Substitutions in a helical minibinder against a TonB C-terminal domain protein

The target was a TonB C-terminal domain-containing protein from Acidobacteriota. Its sequence, which may represent one domain, was: MRSGVLYLAFILALSFHLAHAQNTTVSSSSERKVSSRVAPVYPELARKMHIHGVVKVEATVRPNGSVKSSRVLGGSPVLVEAAQDAVSKWKFEQAQSETTEIVQVGFEGSQ

The starting design was a 65-residue minibinder: SELLAIQLDMEPQLYESFDAYRRELRRRERKASGKERRAIEKELREVEREEARLARKVEAMIAAA

In silico complex, binder last:
């Protein structure tokens, strides 16, 4: 009985620490600003399927502000290529080093 | 990881989206004839090819994570 209580307290404490760490990694409060933004091309199939929403993209950005590479963190698979293609053409503010920036690319509908 | 979990969710989301669209096209096909029916059948084949292509891309993303 007493061993089970200590085990539960340890698990709860561990879960608490993991939750706090996750809460601090979602926001990019110190992110580089986007200096030039290119709108995505809405895929024709996505329009026909009525797929809309936000694609979350992690961009690796060179010191000069150009995008070196990107990967998708979430969103509809039908929208992913259009989102990454747009982000690949974005420019960010210059910085002293390569940075990782999280951005969102919106697809508002069939208009 | 959290990233891997998000990427794994993309695969069922893909299939759910395409299943919904195929159901809509099948409903229209049942009511259609002639040229309209053939156009819907062509669209269903194109949808199948695109679904397969996107599924491979999602699998590659998961494998790279």
């Amino acid at each position: 009985m007493r061993s089970g209580v200590l085990y539960l307290a340890f698990i709860l404490a561990l879960s608490f620490h993991l939750a706090h760490a996750q809460n601090t990694t979602v926001s990019s409060s110190s992110e580089r600003k986007v200096s030039s933004r290119v709108a995505p091309v809405y895929p024709e199939l996505a329009r026909k399927m009525h797929i809309h929403g936000v694609v979350k993209v992690e961009a690796t950005v060179r010191p000069n502000g150009s995008v070196k590479s990107s990967r998708v963190l979430g969103g509809s698979p039908v929208l992913v290529e259009a989102a990454q293609d747009a982000v690949s053409k974005w420019k960010f503010e210059q910085a002293q080093s390569e940075t990782t920036e999280i951005v969102q690319v919106g697809f508002e509908g069939s208009q | 990881s959290e990233l891997l979990a998000i990427q794994l969710d993309m695969e069922p989301q893909l299939y759910e989206s395409f299943d919904a669209y195929r159901r809509e096209l099948r409903r229209r096909e049942r009511k259609a004839s002639g040229k309209e029916r053939r156009a819907i059948e062509k669209e269903l084949r194109e949808v199948e090819r695109e679904e397969a292509r996107l599924a491979r891309k999602v699998e590659a993303m998961i494998a790279a994570a």

The site on the target comprised helical residues L45, K48, M49, P77, V78, V80 and E81, a strand from R71 to G74, and loop residues H50, I51, G75 and S76. The binder faced it with two helices. All structures and changes in binding described here were computed, and none was measured. Substitutions always refer to the binder, and each design was compared with the working design, the best one up to that point.

L14→N, in the first helix, was computed to be strongly unfavorable. The leucine had rested against target P77, and with asparagine the binder could not be placed reliably. A proline ring offers a nonpolar surface, which a small polar amide probably covers poorly.

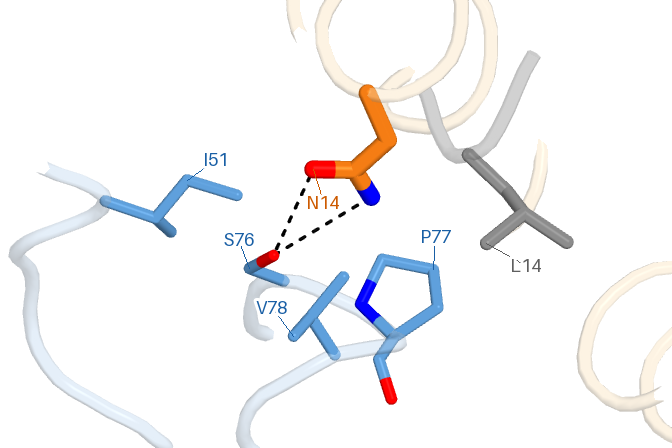
L14→N near target I51, S76, P77 and V78, with the old side chain in gray, the new one in orange and target residues in blue. Throughout, dashed lines are the polar contacts of just the one model drawn; some don't hold up in repeat predictions, and the text doesn't count them.

Q7→Y, also in the first helix, ranked far lower. The glutamine had only grazed target V72. The tyrosine variant gave no dependable model of the complex, so no contacts were available to explain the drop.

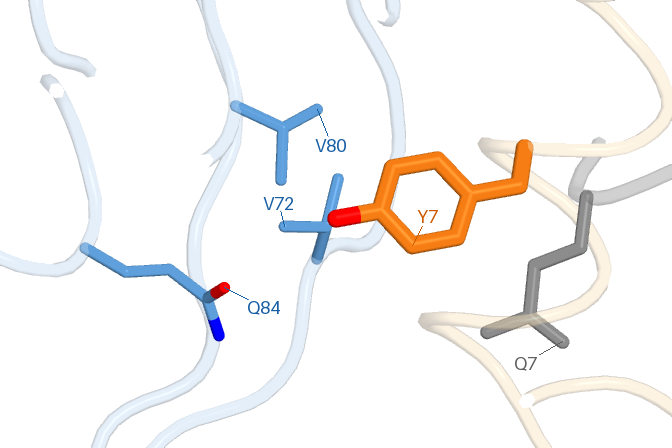
Q7→Y, with the variant laid onto the earlier design's pose, near target V72, V80 and Q84.

F18→Y was expected to reduce affinity greatly. This first-helix phenylalanine had lain against target L45 and M49, and the variant's position on the target was uncertain. Tyrosine adds only a hydroxyl, which may be costly to bury among side chains that offer it no good partner.

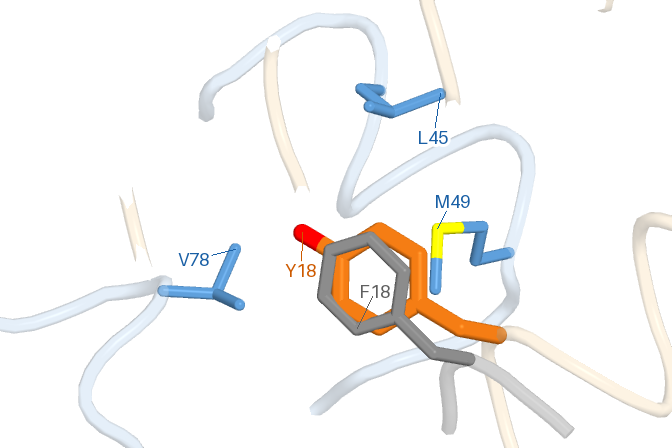
F18→Y beside target L45, M49 and V78.

L3→Q with Y21→W ranked far lower. Near the start of the first helix, L3 had touched target R71 and L73, while Y21, farther along, had covered L45, K48 and M49. No reliable binding arrangement emerged. Either the loss of a nonpolar side chain or the bulkier ring could have been responsible.

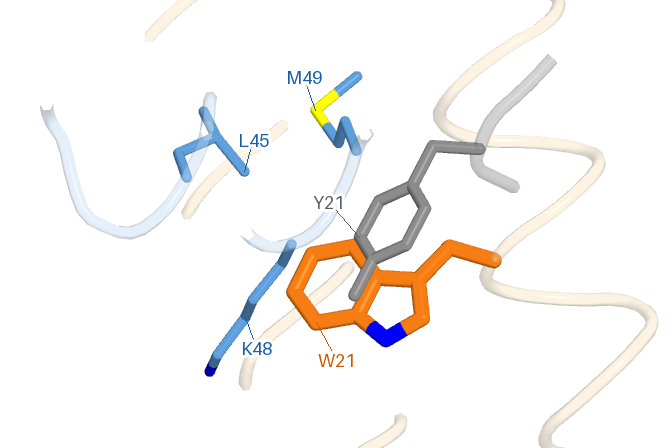
Y21→W beside target L45, K48 and M49.

P12→R was computed to be favorable and became the working design. Neither residue made a lasting contact with the target. Elsewhere, binder F18 gained target V78 and binder M61 gained V72, while L3 lost L73 and Q13 lost P77. Proline lacks a backbone amide hydrogen and tends to distort helices, so its removal may have let the first helix sit better.

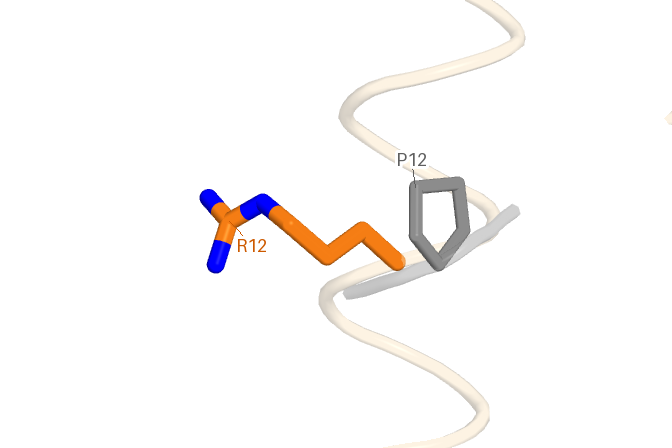
P12→R, with no target residue close enough to be drawn.

I6→V with L54→M ranked lower. In the first helix, the shorter valine scarcely reached target L73, which isoleucine had contacted. In the second, methionine kept the leucine's contact with target V78, but binder F18 lost its own contact there. Looser nonpolar packing was a plausible cause, though the two substitutions could not be separated.

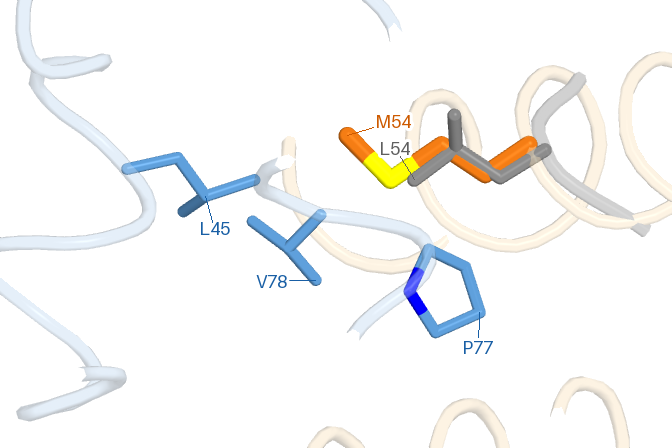
L54→M near target L45, P77 and V78.

Q7→Y with S17→E was expected to enhance affinity, and both were carried forward alongside R12. Q7 had had no steady partner, whereas Y7 lay against target V72 and hydrogen-bonded to its backbone. E17 kept the serine's contact with target I51 and added a hydrogen bond to S76. Binder Q13 regained P77, while I6 lost L73 and V58 lost P77. The new hydrogen bonds may have helped anchor the first helix, but neither could be credited alone. Since Q7→Y had ranked far lower in the starting design, its effect appeared to depend on the surrounding sequence.

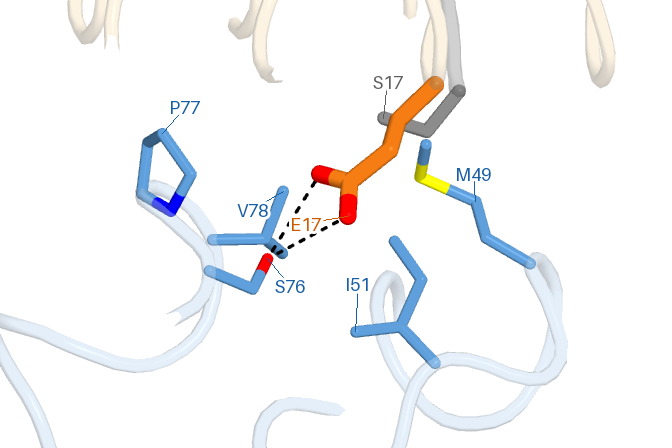
S17→E among target M49, I51, S76, P77 and V78.

F18→Y with Y21→H was computed to be unfavorable. Y18 retained the contacts with target L45, M49 and V78, but the smaller H21 held only K48 and M49, giving up L45. Binder E50 also came close to the like-charged target E81. A buried hydroxyl, reduced coverage of L45 and charge repulsion could each have contributed.

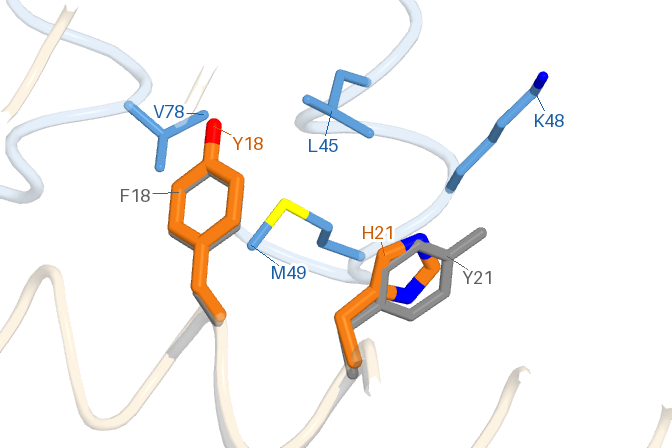
F18→Y and Y21→H against target L45, K48, M49 and V78.

L14→W with E17→S ranked far lower. Tryptophan still met target P77, but binder Q13 no longer did. Serine lost the hydrogen bond to target S76 and only brushed M49 and I51, while binder L3 gained R71. The large indole may have fitted poorly over the proline, although this pair alone could not distinguish that from the loss at position 17.

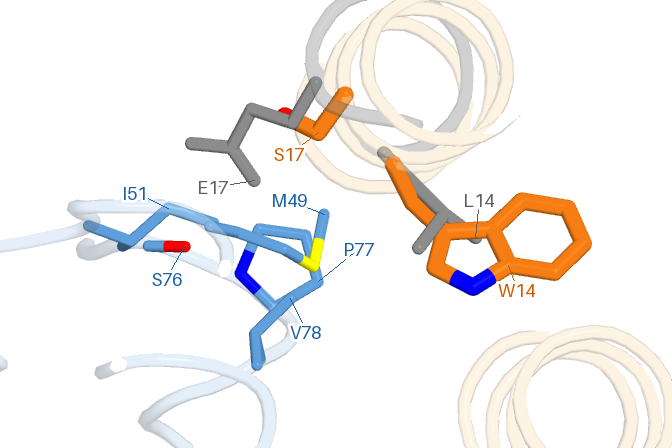
E17→S and L14→W near target M49, I51, S76, P77 and V78.

For M10→L with F18→S, a large reduction in affinity was expected. M10, in the first helix, had spanned target V72 and P77, and leucine reached only P77. Serine gave up the phenylalanine's contacts with L45 and V78 and just skimmed M49. Gains by binder L3, I6 and E43, on target R71, L73 and K48 respectively, did not compensate. Both substitutions uncovered nonpolar surface, the likely source of the loss.

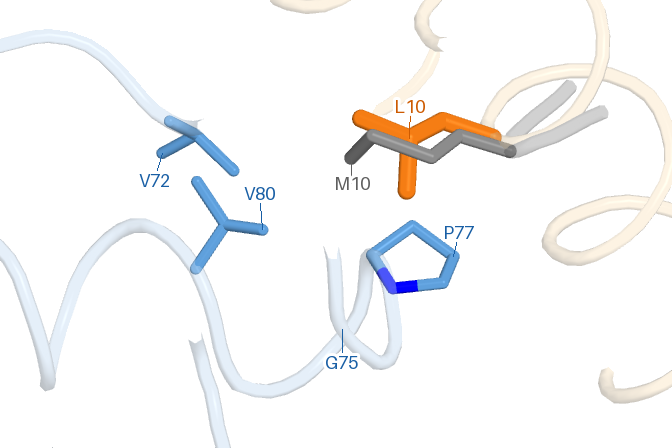
M10→L near target V72, G75, P77 and V80.

L3→D was computed to be roughly neutral and was not kept. The leucine had been only loosely associated with target R71, V72 and L73, and aspartate formed a salt bridge with R71. Binder I6 regained L73, but Y7 lost both its hydrogen bond and its packing at V72. The exchange may have cancelled out, and exposed salt bridges often contribute little.

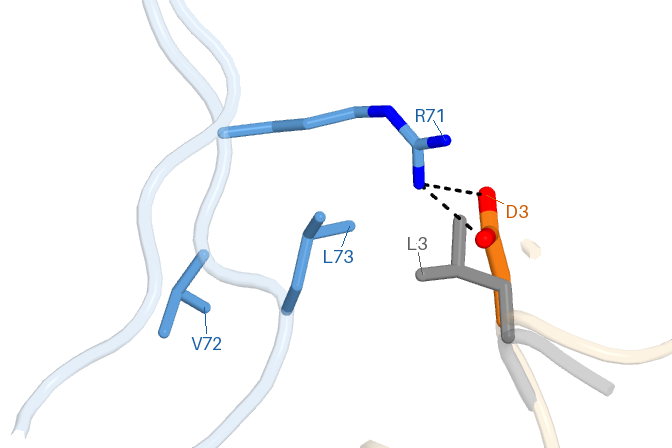
L3→D beside target R71, V72 and L73.

E17→S with E24→G ranked about level, leaving the working design unchanged. Serine again lost the hydrogen bond to target S76 and most of the contact with I51, and glycine removed a marginal contact with H50. Binder L3 gained L73, while Y7 lost its packing against V72 and F18 lost V78. Unless G24 compensated, E17 was dispensable, which pointed to W14 as the main liability in the earlier pair.

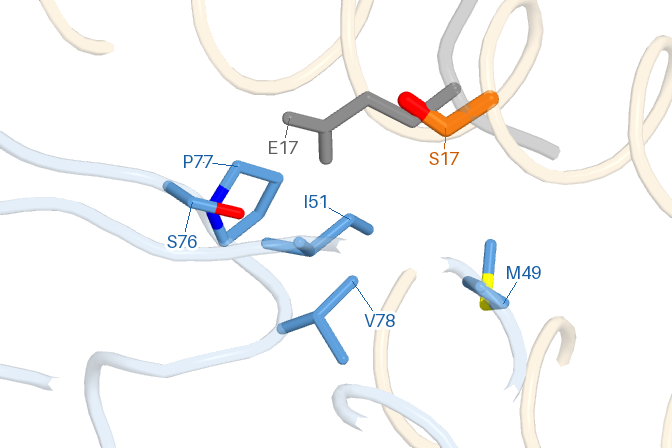
E17→S near target M49, I51, S76, P77 and V78.

I6→R was expected to leave affinity much the same and was not adopted. Isoleucine had sat at the fringe of target L73 and G74. Arginine hydrogen-bonded to the L73 backbone but brought its positive charge near target K56, and binder V58 regained P77. The repulsion may have offset the gains.

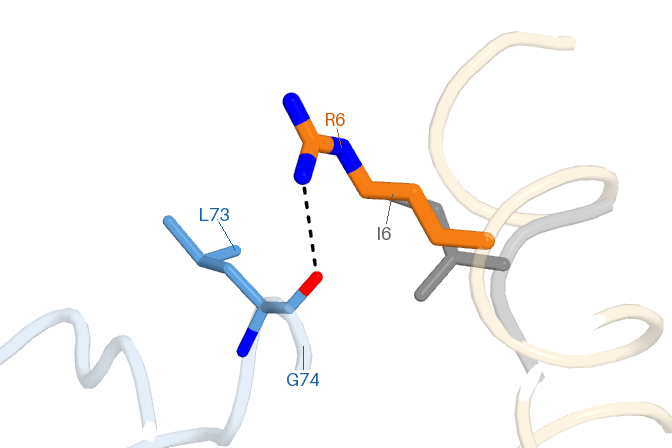
I6→R beside target L73 and G74.

L14→Y was computed to be strongly unfavorable. Tyrosine contacted target P77 as leucine had, and binder V58 gained a contact there too, so the contacts did not explain the loss. Taken with the asparagine and tryptophan variants, the result suggested that this position needed both the nonpolar character and the compact shape of leucine.

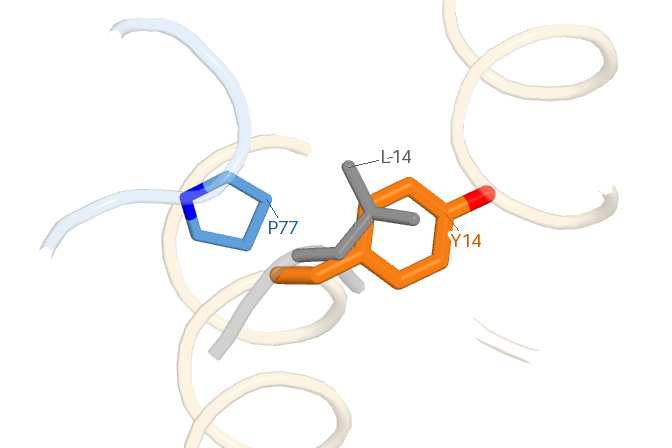
L14→Y against target P77.

L54→Y, in the second helix, ranked about the same and was set aside. The ring kept the leucine's contact with target V78 and extended to P77. Binder M10 gained G74 and V58 gained P77, but Q13 lost P77, Y21 lost L45, and R53 lost its salt bridge to E81. There seemed to be room for a larger side chain, at the price of neighboring interactions.

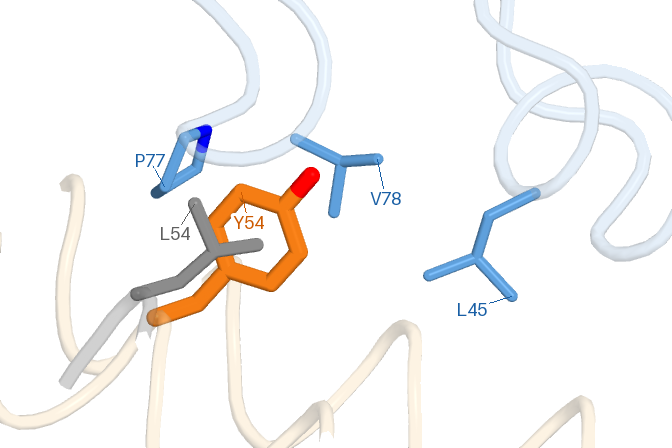
L54→Y near target L45, P77 and V78.

Y7→D with Y21→F was expected to reduce affinity. Aspartate kept none of the tyrosine's interactions with target V72. Phenylalanine stayed against K48 and M49 but, like histidine before it, lost L45. Binder L3 and I6 picked up R71 and L73, respectively. Either tyrosine could have mattered, though Y7 had let go of V72 in the L3→D design with no net penalty.

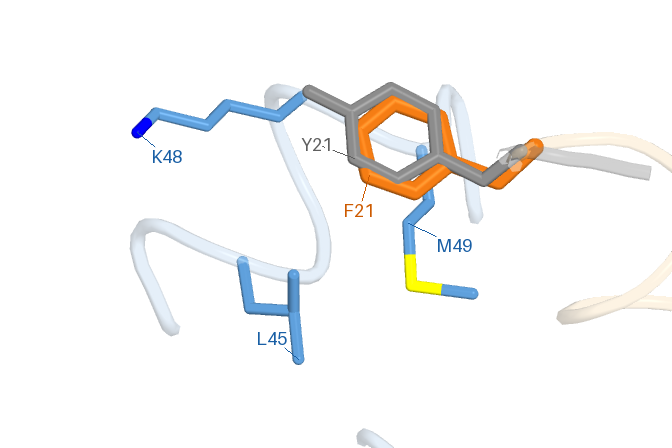
Y21→F beside target L45, K48 and M49.

V58→L with M61→G, both late in the second helix, was computed to make little difference and was not retained. The longer leucine settled against target P77, which valine had hardly reached, while glycine removed the methionine's contact with V72. Binder Y7 also lost its interactions with V72, and I6 regained L73. Better coverage of the proline may have balanced the losses at the strand.

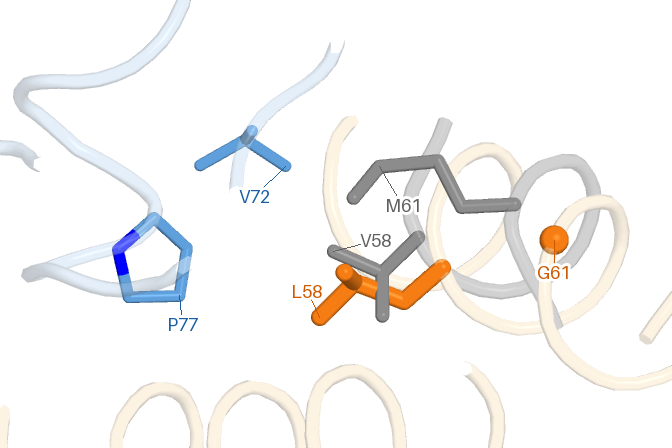
V58→L and M61→G near target V72 and P77.

The best design overall carried Q7→Y, P12→R and S17→E. It ranked far higher than the starting design, and its interface was predicted with confidence. Its sequence was: SELLAIYLDMERQLYEEFDAYRRELRRRERKASGKERRAIEKELREVEREEARLARKVEAMIAAA

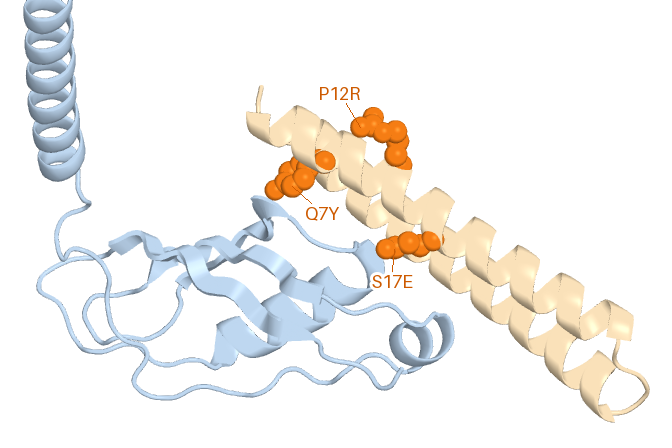
The final complex, with the target in pale blue, the binder in pale orange and side chains that differ from the start as orange spheres.

For this target, the predictions favored a regular first helix presenting well-fitted nonpolar side chains. The clearest preferences were binder L14 against target P77 and binder F18 against L45, M49 and V78. Binder Y21 covered L45, K48 and M49, and M10 bridged V72 and P77, though those two were only changed in pairs. In the second helix, L54 met V78 and tolerated tyrosine, while E43 and R53 formed salt bridges with target K48 and E81 that were never tested directly.

At the margins, the predictions favored Y7 at the V72 backbone together with E17 at S76 once proline 12 had been replaced, although neither hydrogen bond appeared essential. Charged side chains at binder positions 3 and 6 added contacts without improving the ranking. The predictions argued against proline at position 12, asparagine or a large aromatic ring at 14, and a hydroxyl-bearing side chain at 18. Every design that replaced Y21 also ranked lower.